# Tuning a minibinder against a Chitinophagaceae DUF4919 protein

The binder covered a loop-rich surface of the target, a DUF4919 domain-containing protein from Chitinophagaceae, where exposed hydrophobic side chains lay among acidic ones. All structures and binding effects here came from computer models, with nothing measured.

Target sequence: MKQLIMLLCICATLQVHAQEFDEFKPASKESQAYHAYRLKVTTPPYELATVKALIAKIETRDNDNGDYEAIGELPADIYNKLSLRAKFTYNMINPEYYAQNCDIPMPIQDEHKKIFGALLSAYPEQYWSKRQVAFFKDNKDSVMSIMKESILRSKRIGVNYKEAIVDMNAVEMIPFLQEFYLIDKKDHDILTIFLLLMKENKYEPLLKSATYKKLYSDQSIYNAYIDYNAANEALILERVNDFYKNYKR

Starting binder: MKTPKEQILEKLIFIIEQGFNLKNFIKQFKFLKRKYKRLSDEQVFQMVVYQFYLMLFYPEEYAKYRKLLR

Co-folded model of the target and the binder:
């Protein structure tokens, strides 16, 4: 059997400034553990068994965007009858658009010592459909309330929840996220959410900062980072507090 | 010392020298553009170049993490 590695492929790295990006090097055990931690999803508990049974009955169909792309959606009449909480559960565990051989986030050297400018994807071969994005945006206040309840129960802000917070431009989540971050300061991607929310809302002190230049300038790549240290942490927290204080709803 | 953009250009040259599948590259680029709405075209291009580089030059490591997504 010959194995030709033919993949439509995907992956991710690095860097800002004059850092070396030349050769792949295996990440340490600590960085691999942090990478796995970053990728954990939160599974909502609301009508979960019912929602899973419905998902198991979905027949996938081809979509128009190309080979190996599919749609796995509930019929609209079934979806529309779901309660708000059941829709939340469904949408958080079943992004309806699928493509094979997609985004595979590999661990990065010293990943646990970094704050990235972007989040990892919750479901590498899937992304939310138009109706799922509409659900989050049209029900933003309810979604934020359900998320807080779920996070307090699970003790986890999963990567799928983080992605939704950014997609909703959920500035109102900042106090909750900050309190959660400060419990153990382990989840550097909460700091990334603050950066992304400030960037989305064009918060000028960030836009003019050295941090922005490192993460989001024309010289930055998709996985740009800054060092996780006391100075960078303090700058992000100070800026997000100032941003939130002056944010008009 | 090379910038991240110069490093991506070098990796593009490496994958071109290996005769990569342009149709698959374009399919992947279009997919990631739909998925990553907040990334620029240049950022998505960088992602695809690096992904093809890893598949071609580090296929065993790539396959290892592909399995973990299943």
């Amino acid at each position: 059997m010959k194995q030709l590695i033919m993949l439509l492929c995907i992956c991710a790295t690095l860097q800002v400034h004059a850092q070396e990006f030349d050769e792949f090097k295996p990440a340490s055990k600590e960085s691999q553990a942090y990478h796995a931690y970053r990728l954990k999803v939160t599974t909502p508990p609301y009508e979960l068994a019912t929602v899973k049974a419905l998902i198991a009955k979905i027949e996938t169909r081809d979509n128009d965007n190309g080979d190996y792309e599919a749609i796995g959606e509930l019929p609209a009449d079934i979806y529309n009858k779901l309660s708000l909480r059941a829709k939340f559960t469904y949408n958080m565990i079943n992004p309806e658009y699928y493509a094979q051989n997609c985004d595979i986030p590999m661990p990065i050297q010293d990943e646990h010592k970094k704050i990235f400018g972007a989040l990892l994807s919750a479901y590498p071969e899937q992304y939310w459909s138009k109706r799922q994005v509409a659900f989050f945006k049209d029900n933003k206040d309810s979604v934020m309330s359900i998320m807080k309840e779920s996070i307090l129960r699970s003790k986890r802000i999963g990567v799928n929840y983080k992605e939704a917070i950014v997609d909703m431009n959920a500035v109102e989540m900042i106090p909750f996220l900050q309190e959660f971050y400060l419990i153990d300061k382990k989840d550097h991607d909460i700091l990334t959410i603050f950066l992304l929310l400030m960037k989305e809302n064009k918060y000028e002190p960030l836009l003019k900062s050295a941090t922005y230049k490192k993460l989001y300038s024309d010289q930055s790549i998709y996985n740009a980072y800054i060092d996780y240290n006391a100075a960078n942490e303090a700058l992000i927290l100070e800026r997000v507090n100032d941003f939130y204080k002056n944010y008009k709803r | 010392m090379k910038t991240p953009k110069e490093q991506i250009l070098e990796k593009l040259i490496f994958i071109i020298e290996q005769g990569f599948n342009l149709k698959n590259f374009i399919k992947q680029f279009k997919f990631l553009k739909r998925k990553y709405k907040r990334l620029s075209d240049e950022q998505v291009f960088q992602m695809v170049v690096y992904q093809f580089y890893l598949m071609l030059f580090y296929p065993e490591e790539y396959a290892k993490y592909r399995k973990l997504l299943r």

Each candidate was made from, and compared with, the incumbent, the best design up to that point.

## 1. p.Tyr36Lys + p.Gln46Asn

Binder loop residue Tyr36 hydrogen-bonded to target Asp103, while Gln46 in helix 3 rested against target Ile221. The predicted effect was neutral, so the incumbent stayed. In a shifted pose, Lys36 formed a salt bridge with Asp103 and a hydrogen bond to target Ser121, but Asn46 only grazed target Tyr222. Gains and losses may have cancelled.

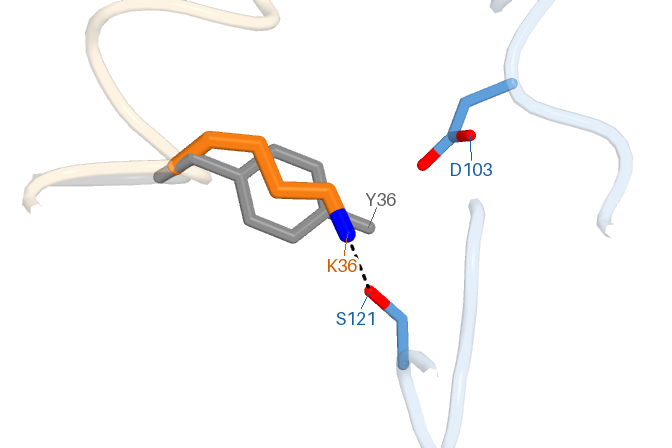
Mutation p.Tyr36Lys with target Asp103 and Ser121, showing the old side chain in gray, the new in orange and target residues in blue. These views use one predicted model apiece and draw its polar contacts as dashes; a bond that most other predictions lack is treated as absent in the text.

## 2. p.Lys2Trp + p.Pro59Met

Neither Lys2, in the binder's opening loop, nor Pro59 in helix 4 consistently touched the target. The predicted effect was strongly negative. No reliable binding arrangement emerged, so contacts could not explain why.

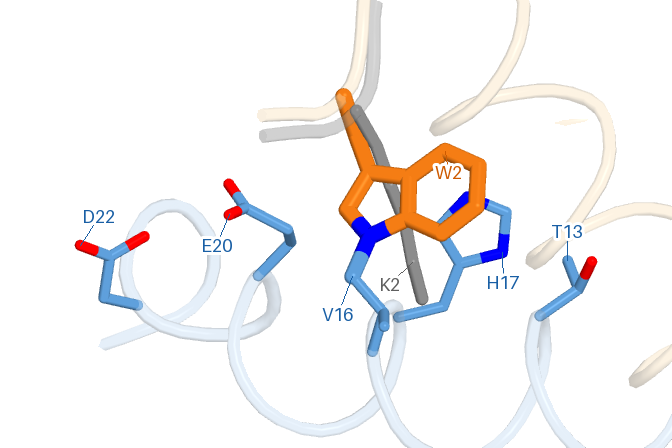
Mutation p.Lys2Trp with target Thr13, Val16, His17, Glu20 and Asp22.

## 3. p.Lys11Ala + p.Arg38Lys

Lys11 in helix 1 leaned on target Phe21, and binder loop residue Arg38 formed a salt bridge with target Asp167. This pair was expected to reduce affinity sharply. The model could not place the binder with confidence, and either mutation might have been responsible.

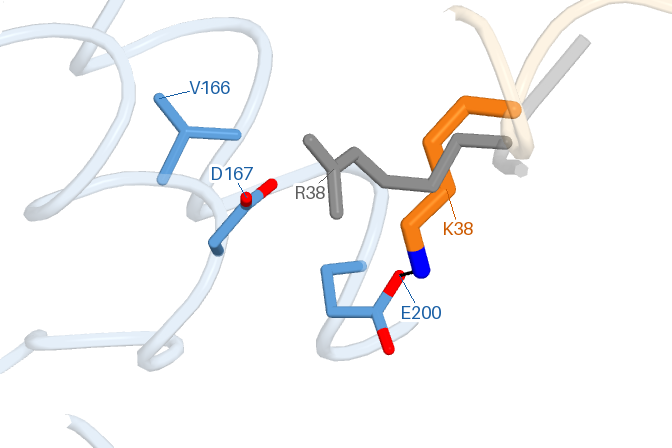
Mutation p.Arg38Lys with target Val166, Asp167 and Glu200.

## 4. p.Glu61Tyr

Glu61 in helix 4 lay against target Phe24. The predicted effect was positive, making this the incumbent. Tyr61 packed against target Phe24, Pro26 and Met106 and hydrogen-bonded to the backbone of Ala27 and Pro107. An aromatic ring probably suited this greasy patch better than a carboxylate.

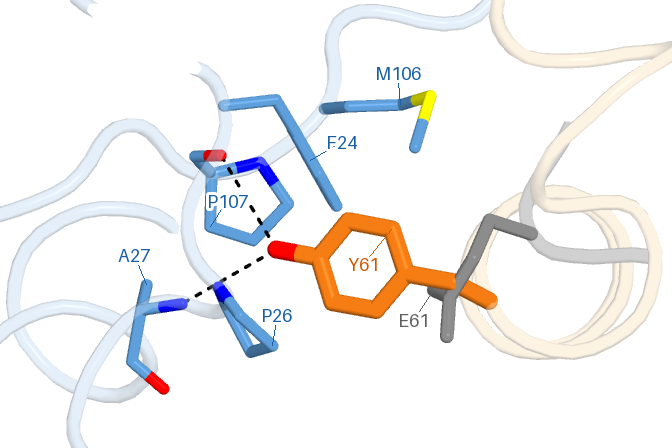
Mutation p.Glu61Tyr with target Phe24, Pro26, Ala27, Met106 and Pro107.

## 5. p.Ile8Phe + p.Phe31Tyr

Ile8 in helix 1 touched target Phe21; Phe31 in helix 2 nestled among target Ala99, Asn101, Cys102, Asp103, Glu125 and Tyr127. The predicted effect was large and negative. Phe8 still met Phe21, while Tyr31 hydrogen-bonded to target Asn101 and the Pro124 backbone but left Cys102, Asp103 and Glu125. Its hydroxyl may have unseated the ring, though Phe8 could share the blame.

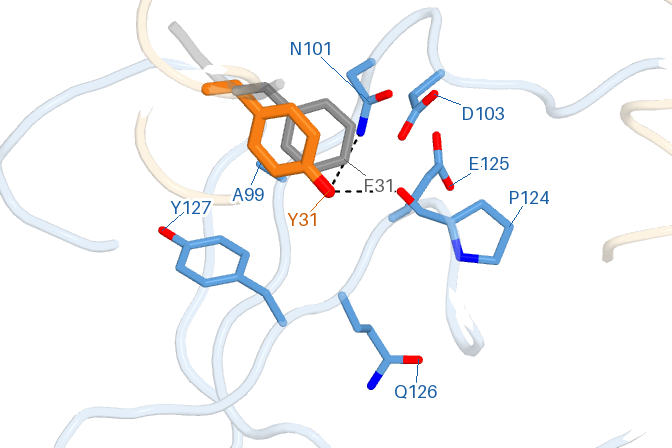
Mutation p.Phe31Tyr with target Ala99, Asn101, Asp103, Pro124 and Tyr127.

## 6. p.Arg38His

The binder's Arg38 lay on target Val166 and paired with Asp167. Histidine was expected to reduce affinity greatly. His38 touched only target Leu196, and was probably too short and too weakly charged to keep the salt bridge.

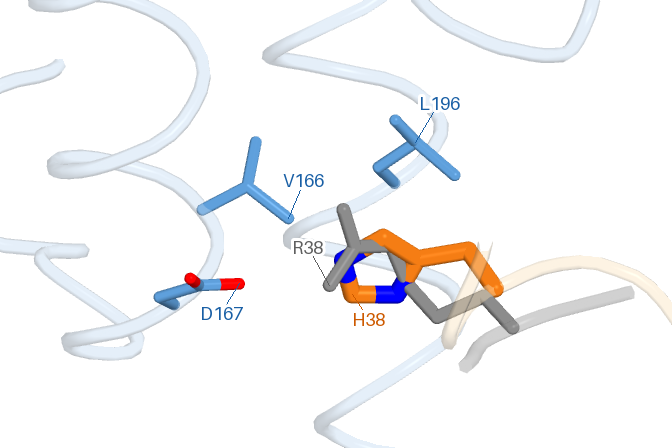
Mutation p.Arg38His with target Val166, Asp167 and Leu196.

## 7. p.Tyr36Arg + p.Tyr50Asp

Binder Tyr36 contacted target Asp103 and Ser121, and Tyr50 in helix 3 now lay against target Tyr222. The candidate was expected to enhance affinity and became the incumbent. The pose shifted, with Arg36 forming a salt bridge to Asp103 and a hydrogen bond to the target's Leu119 backbone, and Asp50 hydrogen-bonding to Tyr222. Lysine had also reached Asp103 without a net predicted gain, so the benefit may have come from arginine's backbone contact, Asp50 or both.

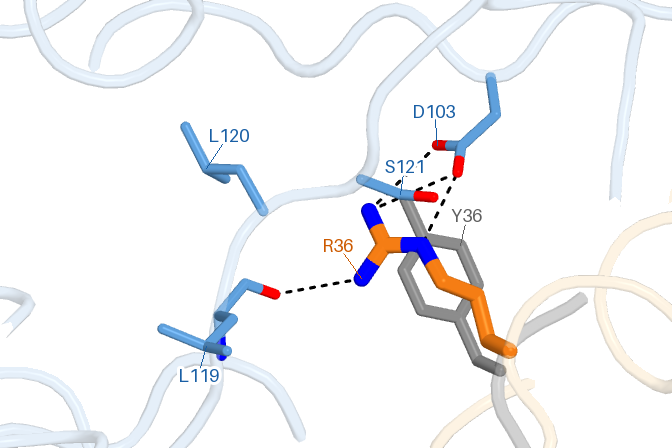
Mutation p.Tyr36Arg with target Asp103, Leu119, Leu120 and Ser121.

## 8. p.Ile8Arg

In the new pose, binder Ile8 packed against target Ile221. Here the predicted effect was negative. Arg8 scarcely reached Ile221, and binder Pro4 lost it too, suggesting that a long, charged side chain disturbed this hydrophobic contact.

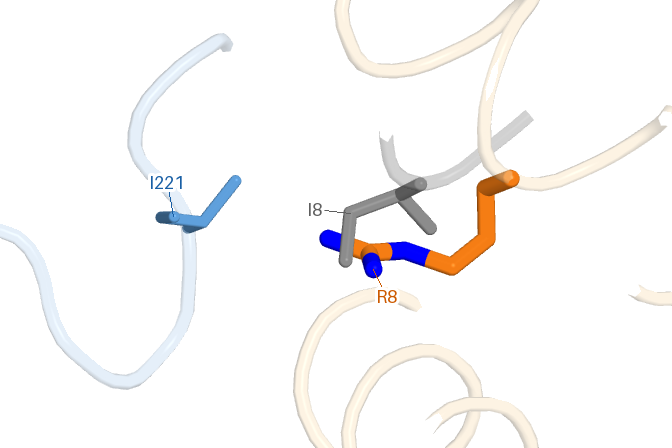
Mutation p.Ile8Arg with target Ile221.

## 9. p.Glu17Lys + p.Gln28His

Glu17 in helix 1 had no lasting partner, whereas Gln28 in helix 2 hydrogen-bonded to target Asn101 and the Cys102 backbone. Predicted affinity was essentially unchanged, and neither mutation was kept. Lys17 brushed target Gln15 and His28 simply rested on Asn101. New helix 1 packing may have offset the lost bonds.

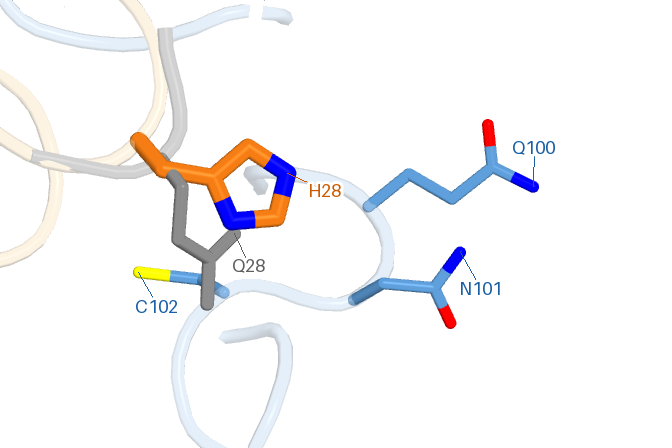
Mutation p.Gln28His with target Gln100, Asn101 and Cys102.

## 10. p.Tyr65Gln + p.Leu68Lys

In helix 4, Tyr65 covered target Ile104 and Met106, and Leu68 touched target Cys102. Together the mutations had a positive predicted effect, and both were carried forward. Gln65 lay against target Met106 and Pro107, while Lys68 hydrogen-bonded to target Gln32. Polar side chains may have suited this edge of the interface, but neither was tested alone.

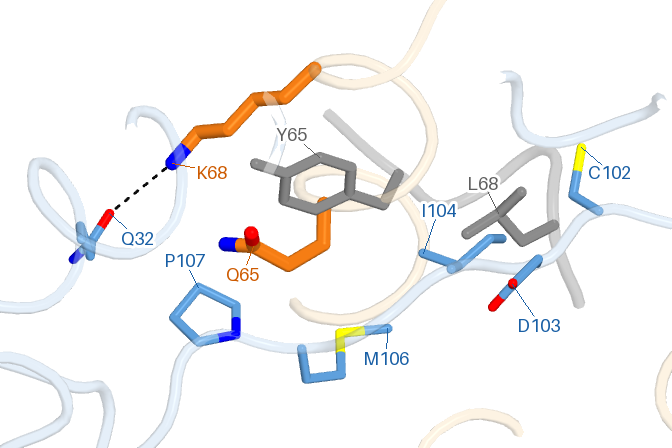
Mutations p.Tyr65Gln + p.Leu68Lys with target Gln32, Cys102, Ile104, Met106 and Pro107.

## 11. p.Arg34Asp

Arg34 in helix 2 rested on target Asp67 and Tyr127. Reversing its charge was expected to reduce affinity. Asp34 kept Tyr127 and hydrogen-bonded to target Tyr68, but left Asp67, plausibly repelled by that acidic loop.

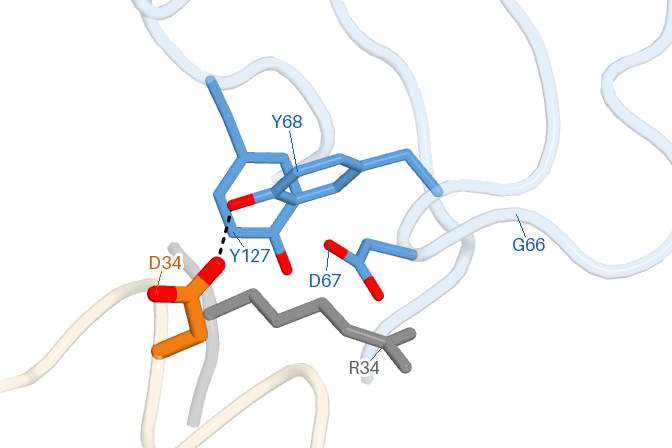
Mutation p.Arg34Asp with target Gly66, Asp67, Tyr68 and Tyr127.

## 12. p.Leu69Arg

Leu69 in helix 4 packed against target Ile104 and Pro124. The predicted effect proved negative. The binder shifted, and Arg69 paired with target Asp62 and touched Tyr98 instead. The new salt bridge apparently failed to repay the lost hydrophobic packing.

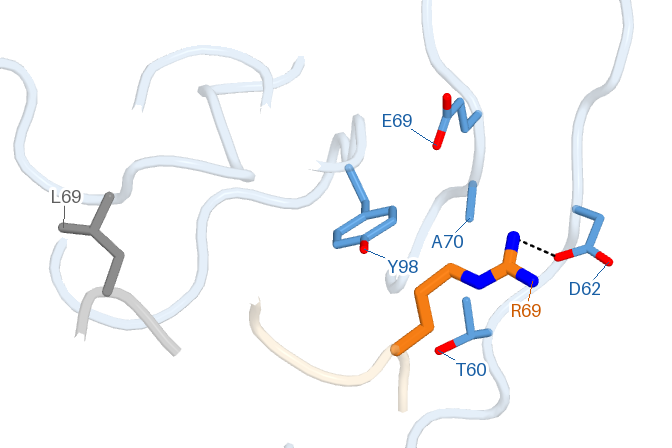
Mutation p.Leu69Arg with target Asp62, Glu69 and Tyr98, with the old binder overlaid on the new pose.

## 13. p.Arg34Lys + p.Arg36Asn

Binder Arg34 touched target Asp67 and Tyr127, while Arg36 engaged target Asp103, Leu119 and Ser121. The combination was expected to reduce affinity substantially. Lys34 retained both partners, but Asn36 made only a hydrogen bond to Ser121. Losing the Asp103 salt bridge was the likelier cause, although it was not isolated.

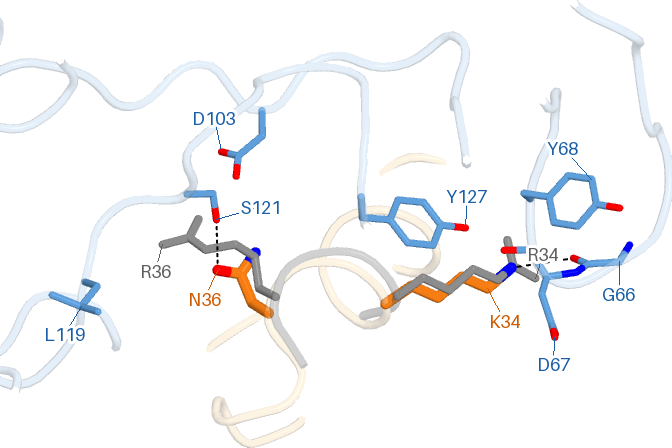
Mutations p.Arg34Lys + p.Arg36Asn with target Asp67, Asp103, Leu119, Ser121 and Tyr127.

## 14. p.Arg70Ser

The binder's last residue, Arg70, formed a salt bridge with target Glu125. Serine had a neutral predicted effect, leaving the incumbent in place. Ser70 made no persistent contact, so this terminal, presumably mobile, pairing seemed to contribute little.

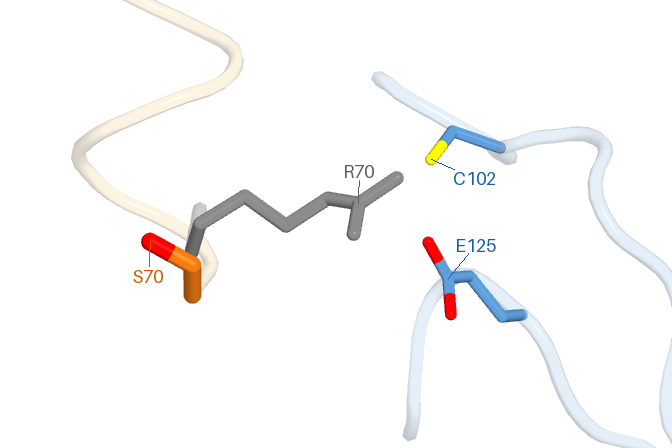
Mutation p.Arg70Ser with target Cys102 and Glu125.

## 15. p.Phe31Ile

Binder Phe31 still sat between the target's Ala99–Asp103 stretch and its Glu125 and Tyr127. Isoleucine was expected to reduce affinity. Ile31 reached only Ala99 and Asn101, suggesting that hydrophobicity alone could not replace a broad, flat ring.

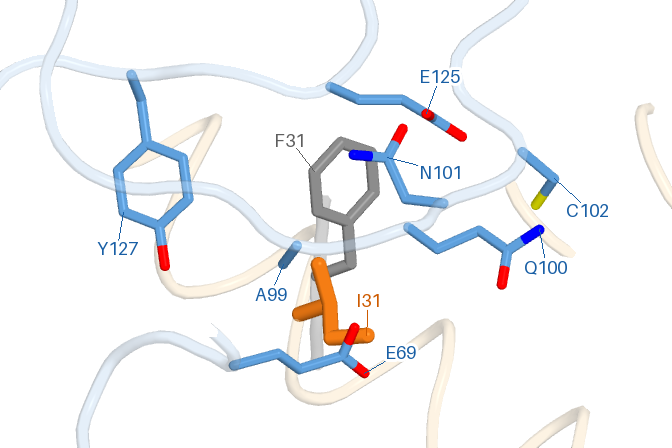
Mutation p.Phe31Ile with target Ala99, Asn101, Cys102, Glu125 and Tyr127.

## 16. p.Arg36Asp + p.Arg66Phe

Binder Arg36 paired with target Asp103, and Arg66 in helix 4 lay along target Ile104. The predicted effect was markedly negative. The pose moved, Asp36 lost stable contact, and Phe66 only skimmed target Asn101, Ile104 and Glu125. Repulsion from Asp103 was a plausible cause, though Phe66 may have contributed.

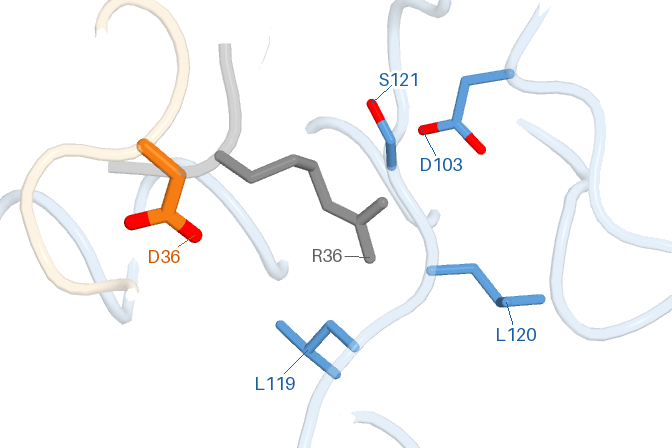
Mutation p.Arg36Asp with target Asp103, Leu119, Leu120 and Ser121.

## What the predictions favored

Candidate 10 was the best overall, carrying p.Tyr36Arg + p.Tyr50Asp + p.Glu61Tyr + p.Tyr65Gln + p.Leu68Lys. Its interface was modelled confidently, and it was expected to enhance affinity greatly over the starting binder.

Final binder: MKTPKEQILEKLIFIIEQGFNLKNFIKQFKFLKRKRKRLSDEQVFQMVVDQFYLMLFYPEYYAKQRKKLR

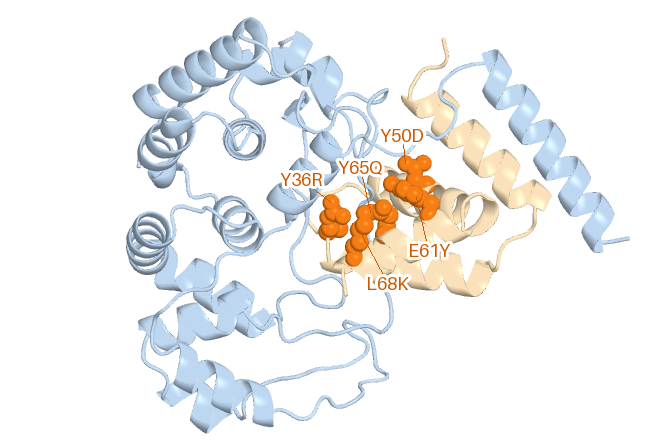
The final complex, with the target in pale blue, the binder in pale orange and mutated side chains as orange spheres.

The predictions favored positive charge facing the target's acidic residues: binder Arg36 at Asp103, Arg38 at Glu163 and Asp167, and Arg34 beside Asp67. They also favored close nonpolar packing: binder Phe31 between target Ala99 and Tyr127, Tyr61 on Phe24, Ile8 on Ile221, and Leu69 on Ile104 and Pro124. Polar Asp50, Gln65 and Lys68 fitted the binder's remaining changed positions, although each arrived with a partner mutation.

The changes to avoid were acids at binder positions 34 and 36, short side chains at 36 and 38, arginine at the hydrophobic positions 8 and 69, and loss of the ring at 31. A salt bridge alone guaranteed no predicted gain, since one at position 70 was dispensable and one at 69 came at the expense of packing.